# Substitutions in a minibinder against FAM136A

The target is protein FAM136A from Anatidae.

Target sequence: MAEEAQGRVQAAVESAVQELERDSIRGMQGAMFRCSARCCENSTASMQQVQQCIERCHAPLAQAQAIVTGELERFQDRLSRCTLHCNDKAKDALEAGGTEARVRAQLDACVAACGDDHLRLIPAMAKKMKDSLAALRQ

Starting binder sequence: SYLVIWQVLQYMQNDPEMAERKLREAREAGEIDEAVVKALRRMLRKRPDIPPELRRFMEEVIREYEERVAQ

Computed backbone of the complex, before any changes:
């Protein structure tokens, strides 16, 4: 139950990230390379000016990478806090005299619910990332 | 490359050996890029609770990337 919910969350996040790469990141990477190539076409620029030009071309992609990594990190933190709470409740139930079998079943169900609740958040997270990346393309 | 970032985040607390395996697999597949390295540095900076063996491997991956880029 909990392992299956974890697998569904993992698959959904992987799918969202792959779609985001194909639909947004890849185009930004292409734009970065085209921008960089234009920097190299300026025959009157110094080597330092060309390098600085190229660094500016990389900024949107670097910002996109930080956005995606930050959103994934925030999502994992939320999920981890949910499962940590489940473990606390299981520990309390054992201390209150619950059997290991009953407490293990309750823990499994609690963690599975965390996965299912967070699974529902993935479309909104993906949209937020996509919108944030679109704002960088200006 | 974002896939391995997610996999490390997912496993680092509860199954650090799995996190290491996923990161090692990505390295062998040539999937360690600047985005992954930046994410690993951020994790090392912000998370003092990373198990020592995983921390050392993450640092190794970062160093290997930086040596490759410096050539």
């Amino acid at each position: 139950m909990a392992e299956e919910a974890q697998g569904r969350v993992q698959a959904a996040v992987e799918s969202a990230v792959q779609e985001l790469e194909r639909d947004s990141i890849r185009g930004m990477q292409g734009a970065m390379f085209r921008c960089s190539a234009r920097c190299c076409e300026n025959s009157t620029a110094s080597m330092q000016q060309v390098q600085q030009c190229i660094e500016r071309c990389h900024a949107p992609l670097a910002q996109a990478q930080a956005i995606v990594t930050g959103e994934l990190e925030r999502f994992q933190d939320r999920l981890s806090r949910c499962t940590l709470h489940c473990n606390d409740k299981a520990k309390d139930a054992l201390e209150a005299g619950g059997t290991e079998a009953r407490v293990r079943a309750q823990l499994d169900a609690c963690v599975a619910a965390c996965g299912d609740d967070h699974l529902r958040l993935i479309p909104a997270m993906a949209k937020k990332m996509k919108d944030s990346l679109a704002a960088l393309r200006q | 490359s974002y896939l391995v970032i997610w996999q490390v985040l997912q496993y680092m607390q509860n199954d650090p050996e799995m996190a290491e395996r996923k990161l090692r697999e990505a390295r062998e597949a040539g999937e360690i890029d600047e985005a992954v390295v930046k994410a690993l540095r951020r994790m090392l900076r912000k998370r003092p609770d990373i198990p020592p063996e995983l921390r050392r491997f993450m640092e190794e991956v970062i160093r290997e990337y930086e040596e490759r880029v410096a050539q």

Every structure and outcome here is a computed prediction, with no laboratory measurement behind it.

## 1. Binder positions 10 and 39

The first variant has glutamate in place of Gln10 and phenylalanine in place of Ala39, and its predicted binding is about level with the parent, the starting design. Binder Gln10 hydrogen-bonds to target Gln10, which the glutamate only grazes. Phe39 scarcely reaches target Glu73, while binder Tyr2 and Ile5 gain packing against target Thr69, possibly offsetting the lost bond. Neither substitution is kept.

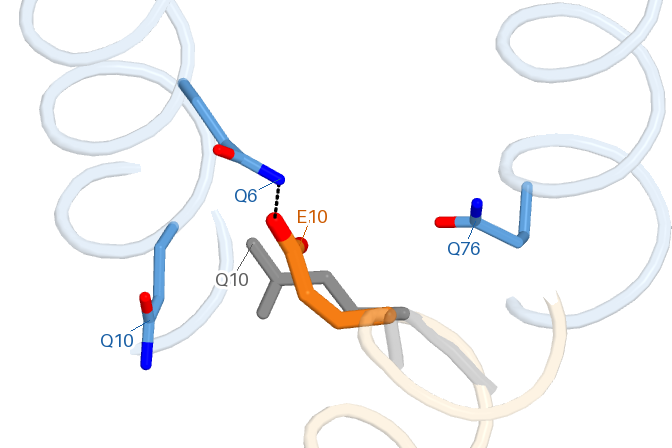
Glutamate (orange) in place of binder Gln10 (gray), with target Gln6, Gln10 and Gln76 (blue). Dashes in these pictures mark polar contacts in a single prediction; a bond that most other predictions lack is treated as absent in the text.

## 2. Binder positions 9 and 11

With histidine in place of Leu9 and arginine in place of Tyr11, the modelled hold on the target is far looser. In the parent, Leu9 rests against target Leu72, Glu73 and Gln76, and Tyr11 hydrogen-bonds to target Gln10. The variant cannot be placed reliably and is dropped. Polar histidine may suit the leucine's site poorly, although either substitution could be responsible.

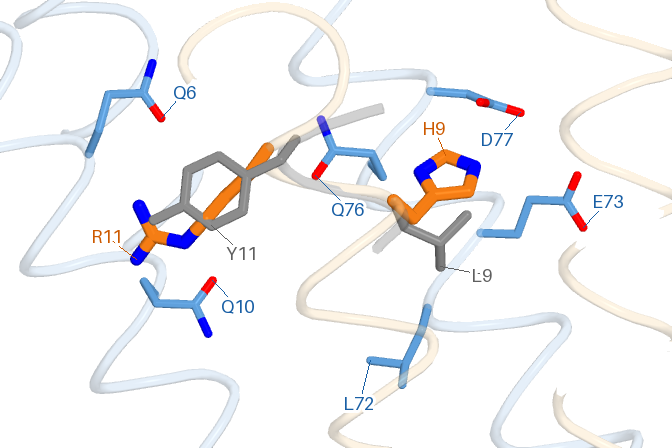
Histidine and arginine in place of binder Leu9 and Tyr11, with target Gln10, Leu72, Glu73 and Gln76.

## 3. Binder positions 5 and 42

For leucine in place of Ile5 and glutamate in place of Arg42, predicted binding strength shrinks. Ile5 only brushes target Thr69 and Leu72, whereas Arg42 forms a salt bridge with target Glu73. The variant's position is uncertain, but exchanging that bridge for two neighbouring negative charges is a plausible cause. The parent stays.

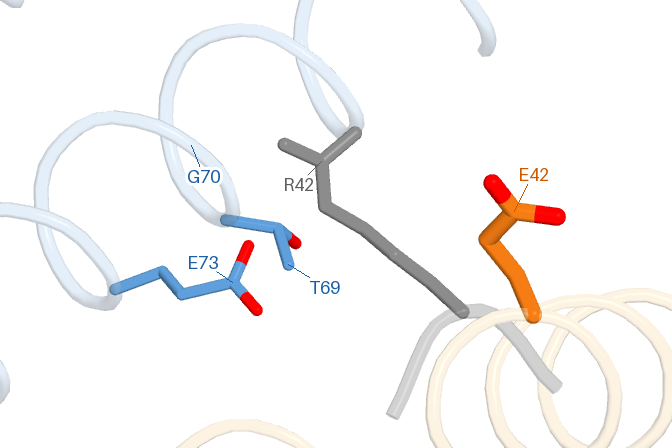
Glutamate in place of binder Arg42, with target Thr69, Gly70 and Glu73.

## 4. Binder positions 7 and 21

Modelling alanine in place of Gln7 and glutamate in place of Arg21 suggests poorer binding. Gln7 lies lightly against target Gln10 and Glu14, and Arg21, on the binder's second helix, has no consistent target contact. These contacts do not explain the loss, and the variant, which has no dependable bound structure, is set aside.

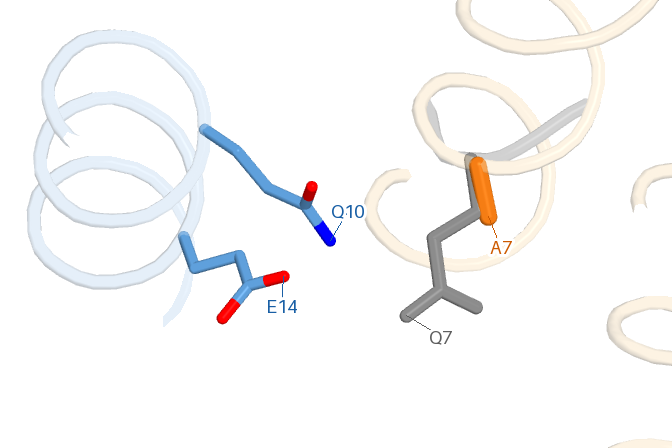
Alanine in place of binder Gln7, overlaid on the parent's pose, with target Gln10 and Glu14.

## 5. Binder positions 46 and 47

Tyrosine in place of Lys46, with phenylalanine in place of Arg47, is predicted to be worse. Lys46 hardly meets target Glu73, but the loop residue Arg47 forms a salt bridge with target Asp77. The new contacts are unresolved; removing positive charge beside these acidic residues probably costs attraction. The parent is retained.

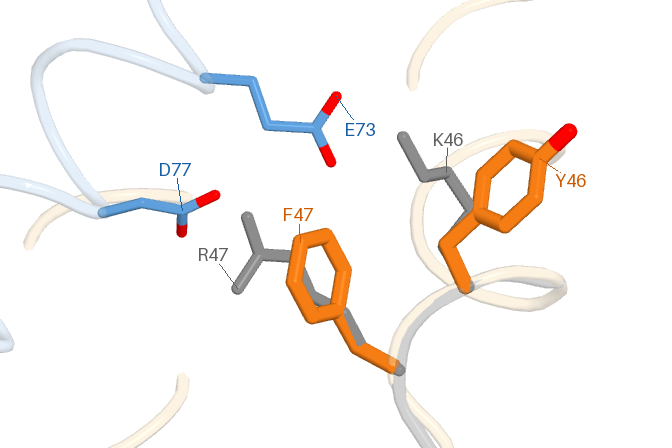
Tyrosine and phenylalanine in place of binder Lys46 and Arg47, overlaid on the parent's pose, with target Glu73 and Asp77.

## 6. Binder positions 10 and 47

Binding is next examined for glutamate in place of Gln10 and glutamine in place of Arg47, and the computed result is a loss. No clear binding arrangement emerges, and the variant is discarded. Because the same glutamate is tolerated in trial 1, albeit with another partner, suspicion falls on removing Arg47's salt bridge to target Asp77.

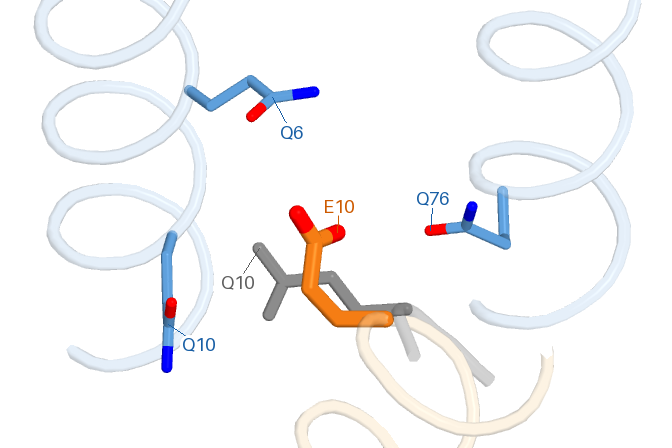
Glutamate in place of binder Gln10, with target Gln6, Gln10 and Gln76.

## 7. Binder positions 9 and 35

The change is methionine in place of Leu9 and lysine in place of Ala35, and the expected hold is looser. Flexible methionine may fit less snugly than leucine against target Leu72, and lysine adds a long, charged chain where Ala35 meets target Gln65. Without a trustworthy pose, both explanations remain tentative. Neither substitution is kept.

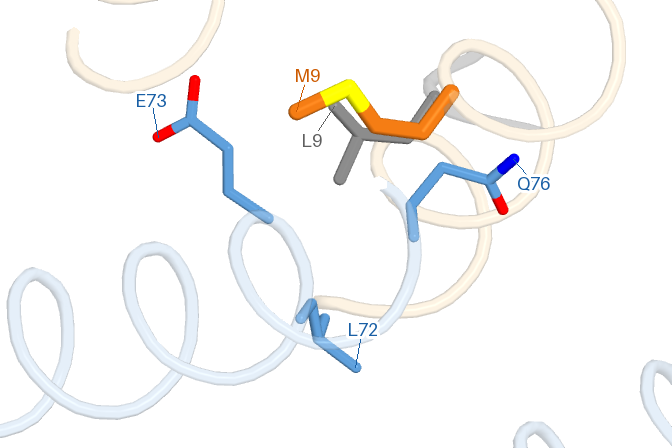
Methionine in place of binder Leu9, overlaid on the parent's pose, with target Leu72, Glu73 and Gln76.

## 8. Binder positions 9 and 46

With glutamine in place of Leu9 and histidine in place of Lys46, predicted binding strength falls sharply. The variant finds no well-defined placement and is dropped. Since Lys46 makes little contact, the likelier cause is a polar side chain where Leu9 covers target Leu72, consistent with trial 2.

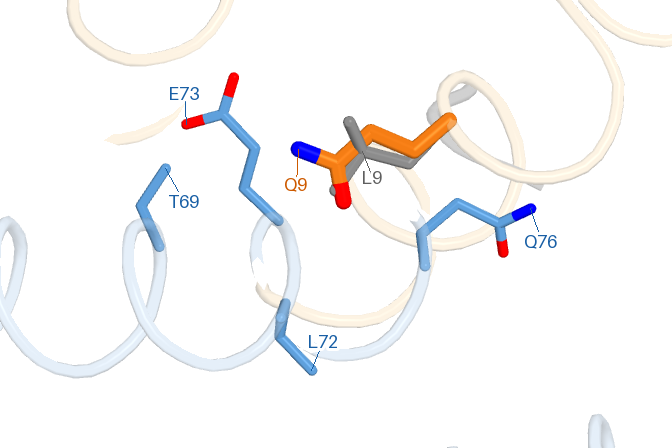
Glutamine in place of binder Leu9, overlaid on the parent's pose, with target Thr69, Leu72, Glu73 and Gln76.

## 9. Binder positions 10 and 42

Modelling phenylalanine in place of Gln10 and histidine in place of Arg42 suggests far better binding. Phe10 gives up the hydrogen bond to target Gln10 but still packs there, and His42 replaces the salt bridge to target Glu73 with a hydrogen bond. Binder Trp6 gains a hydrogen bond to the backbone of target Gln10, while binder Tyr2 loses contact with target Val17. The aromatic ring may help seat the first helix, but neither substitution is tested alone. This variant becomes the parent.

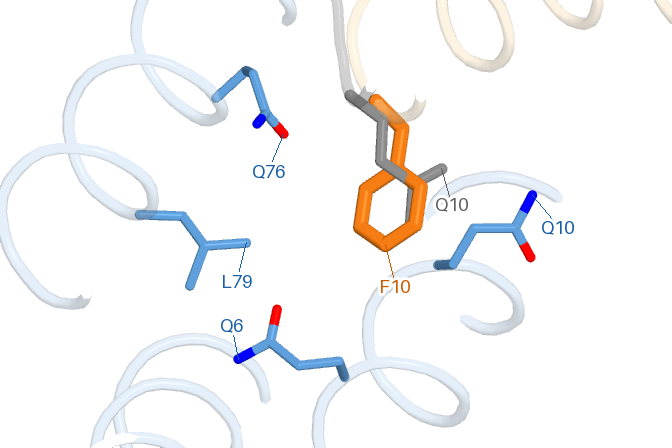
Phenylalanine in place of binder Gln10, with target Gln6, Gln10, Gln76 and Leu79.

## 10. Binder positions 1 and 6

For glutamate in place of Ser1 and phenylalanine in place of Trp6, the prediction is far worse. Ser1 merely skims target Glu21, whereas Trp6 lies against target Gln10, Val13, Glu14, Leu72, Phe75 and Gln76. Phenylalanine is smaller and lacks the ring NH needed for the backbone hydrogen bond, which probably matters, although the new glutamate might also repel Glu21. The variant has no reliable pose and is rejected.

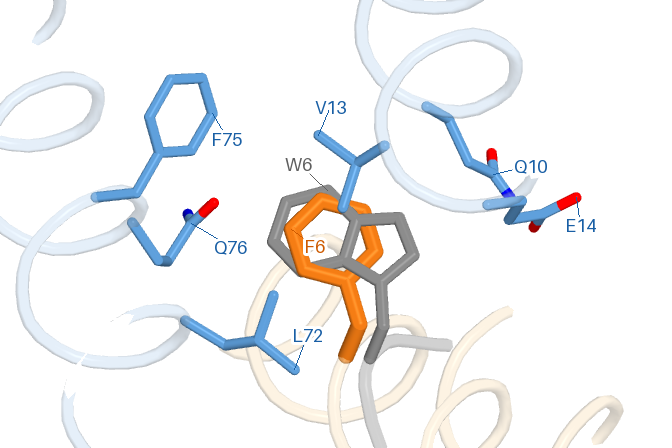
Phenylalanine in place of binder Trp6, with target Gln10, Val13, Glu14, Leu72, Phe75 and Gln76.

## 11. Binder positions 2 and 35

Binding is examined for leucine in place of Tyr2 and valine in place of Ala35, and the predicted result is a gain over the parent. Tyr2 contacts target Ile25, Gln65 and Val68, of which Leu2 keeps only Val68. Val35 meets target Gln65 as alanine does. Aliphatic side chains may fit well here, but the contacts do not readily explain the gain. Both substitutions are carried forward.

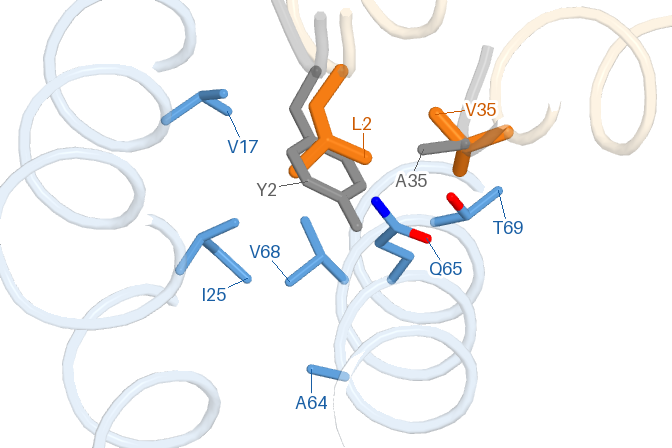
Leucine and valine in place of binder Tyr2 and Ala35, with target Val17, Ile25, Gln65 and Val68.

## 12. Binder positions 3 and 35

With isoleucine in place of Leu3 and tyrosine in place of Val35, the modelled hold is tighter. Ile3 keeps target Glu14 and Val17 and adds Gln18, while Tyr35 reaches target Ala62 as well as Gln65. Binder Leu2 also gains packing against target Val17 and Gln65. Broader coverage plausibly accounts for the improvement, and both substitutions enter the parent.

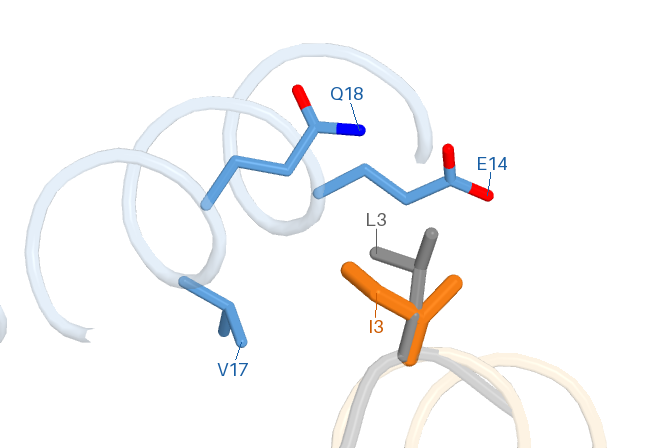
Isoleucine in place of binder Leu3, with target Glu14, Val17 and Gln18.

## 13. Binder positions 10 and 39

For tyrosine in place of both Phe10 and Ala39, expected binding strength drops steeply. Tyr10 exchanges packing against target Gln6 for a hydrogen bond to its backbone, and Tyr39 presses on target Thr69, which alanine scarcely reaches. The binder shifts, and its Arg47 loses salt bridges to target Glu73 and Asp77. The added bulk may displace the binder, so that new contacts cost more useful ones. The parent stays.

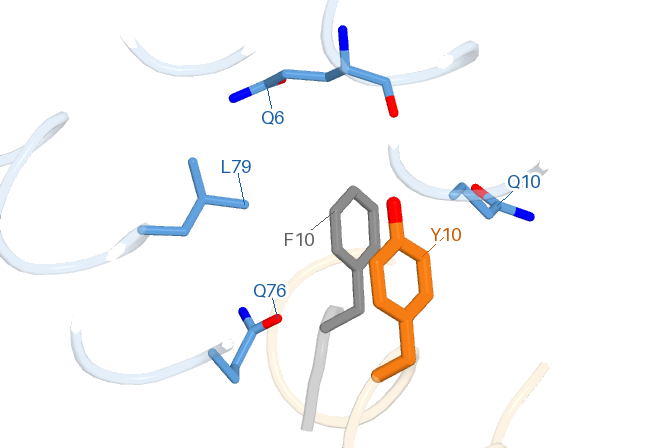
Tyrosine in place of binder Phe10, with target Gln6, Gln10, Gln76 and Leu79.

## 14. Binder positions 5 and 9

Modelling tyrosine in place of both Ile5 and Leu9 suggests much poorer binding. Ile5 only grazes target Thr69, while Leu9 fits against target Leu72, Glu73 and Gln76, where a large ring with a hydroxyl may not be accommodated. The variant's placement is too uncertain to confirm this, and it is discarded.

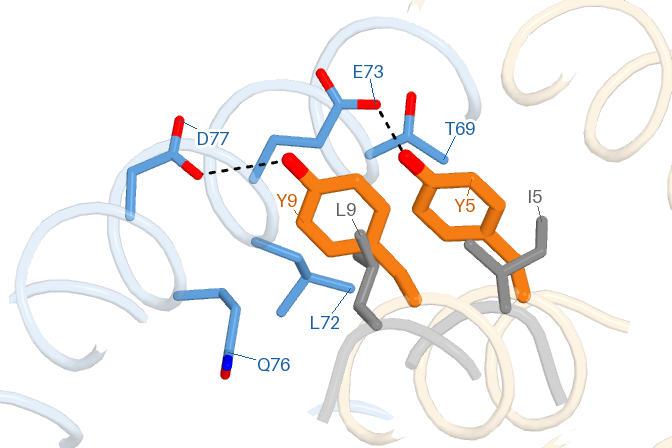
Tyrosines in place of binder Ile5 and Leu9, with target Thr69, Leu72, Glu73 and Gln76.

## 15. Binder positions 3 and 10

Glutamate in place of Ile3, with tyrosine in place of Phe10, is predicted to be worse. Glu3 hydrogen-bonds to target Gln18, but loses isoleucine's packing against target Val17 and brings a like charge close to target Glu14. Tyr10 again bonds to the backbone of target Gln6, and binder Tyr11 loses its packing against target Gln10. The new hydrogen bonds apparently fail to repay the repulsion and lost packing. Neither substitution is kept.

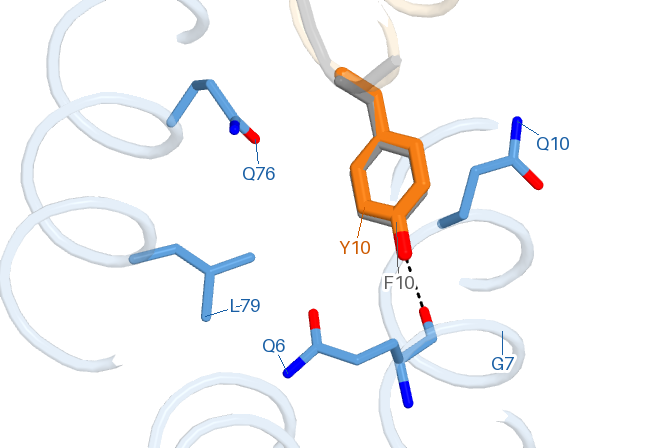
Tyrosine in place of binder Phe10, with target Gln6, Gly7, Gln10, Gln76 and Leu79.

## 16. Binder positions 6 and 39

For methionine in place of Trp6 and leucine in place of Ala39, the computed result is a large loss relative to the parent. Met6 retains target Val13 and Glu14 but not Leu72, Phe75 or the backbone bond to Gln10. Nearby packing rearranges, and binder Gln7 loses its hydrogen bond to target Glu14. Leu39, like alanine, hardly meets target Thr69, so the missing tryptophan is the likelier cause. The parent is retained.

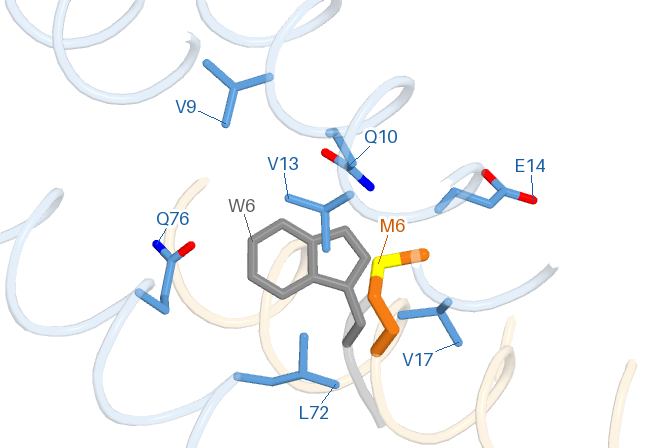
Methionine in place of binder Trp6, with target Gln10, Val13, Glu14 and Leu72.

## 17. Binder positions 10 and 47

The change is glutamine in place of Phe10 and histidine in place of Arg47, and the predicted hold is far looser. The restored glutamine contacts target Gln10 but not Gln6. His47 only brushes target Glu73, giving up arginine's salt bridges to Glu73 and Asp77. Binder Trp6 and Gln7 also lose their hydrogen bonds, and a new bridge from binder Lys46 to target Glu73 appears insufficient to compensate. The variant is dropped.

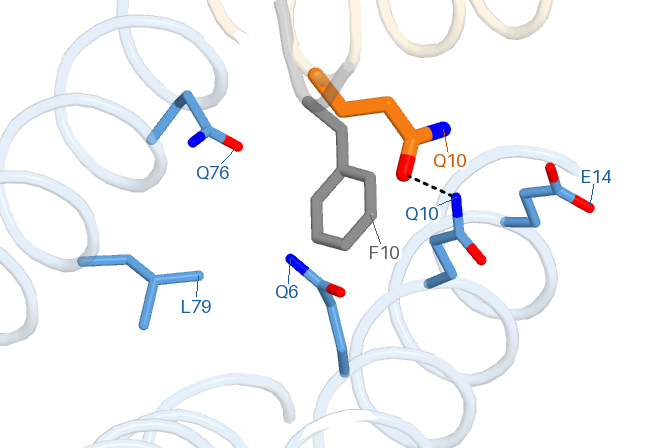
Glutamine in place of binder Phe10, with target Gln6, Gln10, Glu14, Gln76 and Leu79.

## The final design and what the target favors

The best design is that of trial 12, predicted to bind far better than the start, with a confidently modelled interface. It carries the new residues Leu2, Ile3, Phe10, Tyr35 and His42.

Final binder sequence: SLIVIWQVLFYMQNDPEMAERKLREAREAGEIDEYVVKALRHMLRKRPDIPPELRRFMEEVIREYEERVAQ

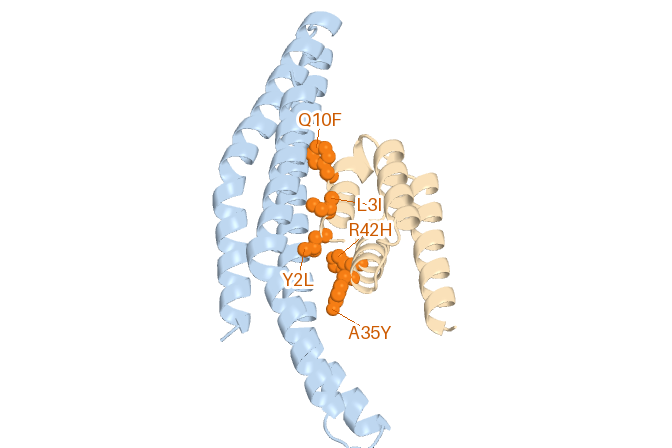
The final complex, with the target pale blue, the binder pale orange and side chains that differ from the start as orange spheres.

Because all substitutions come in pairs, preferences at single positions are inferences. The predictions favor an interface carried by the binder's first helix. Tryptophan at position 6 spans target Val13, Leu72 and Phe75 and bonds to the target backbone, leucine at 9 covers target Leu72, and phenylalanine at 10 lies against target Gln6 and Gln10. Branched aliphatic residues at 2 and 3 cover target Val17 and Val68, and glutamine at 7 bonds to target Glu14.

Beyond that helix, the predictions favor tyrosine at binder position 35 against target Ala62 and Gln65, together with partners for the target's acidic Glu73 and Asp77: a hydrogen-bonding histidine at 42 and a positive arginine at 47. They disfavor smaller residues at 6, polar or bulky ones at 9, tyrosine at 10, negative charge at 3 or 42, and loss of the charge at 47. An added hydrogen bond brings no predicted benefit in these trials when existing packing or salt bridges are lost and tyrosine occupies position 10.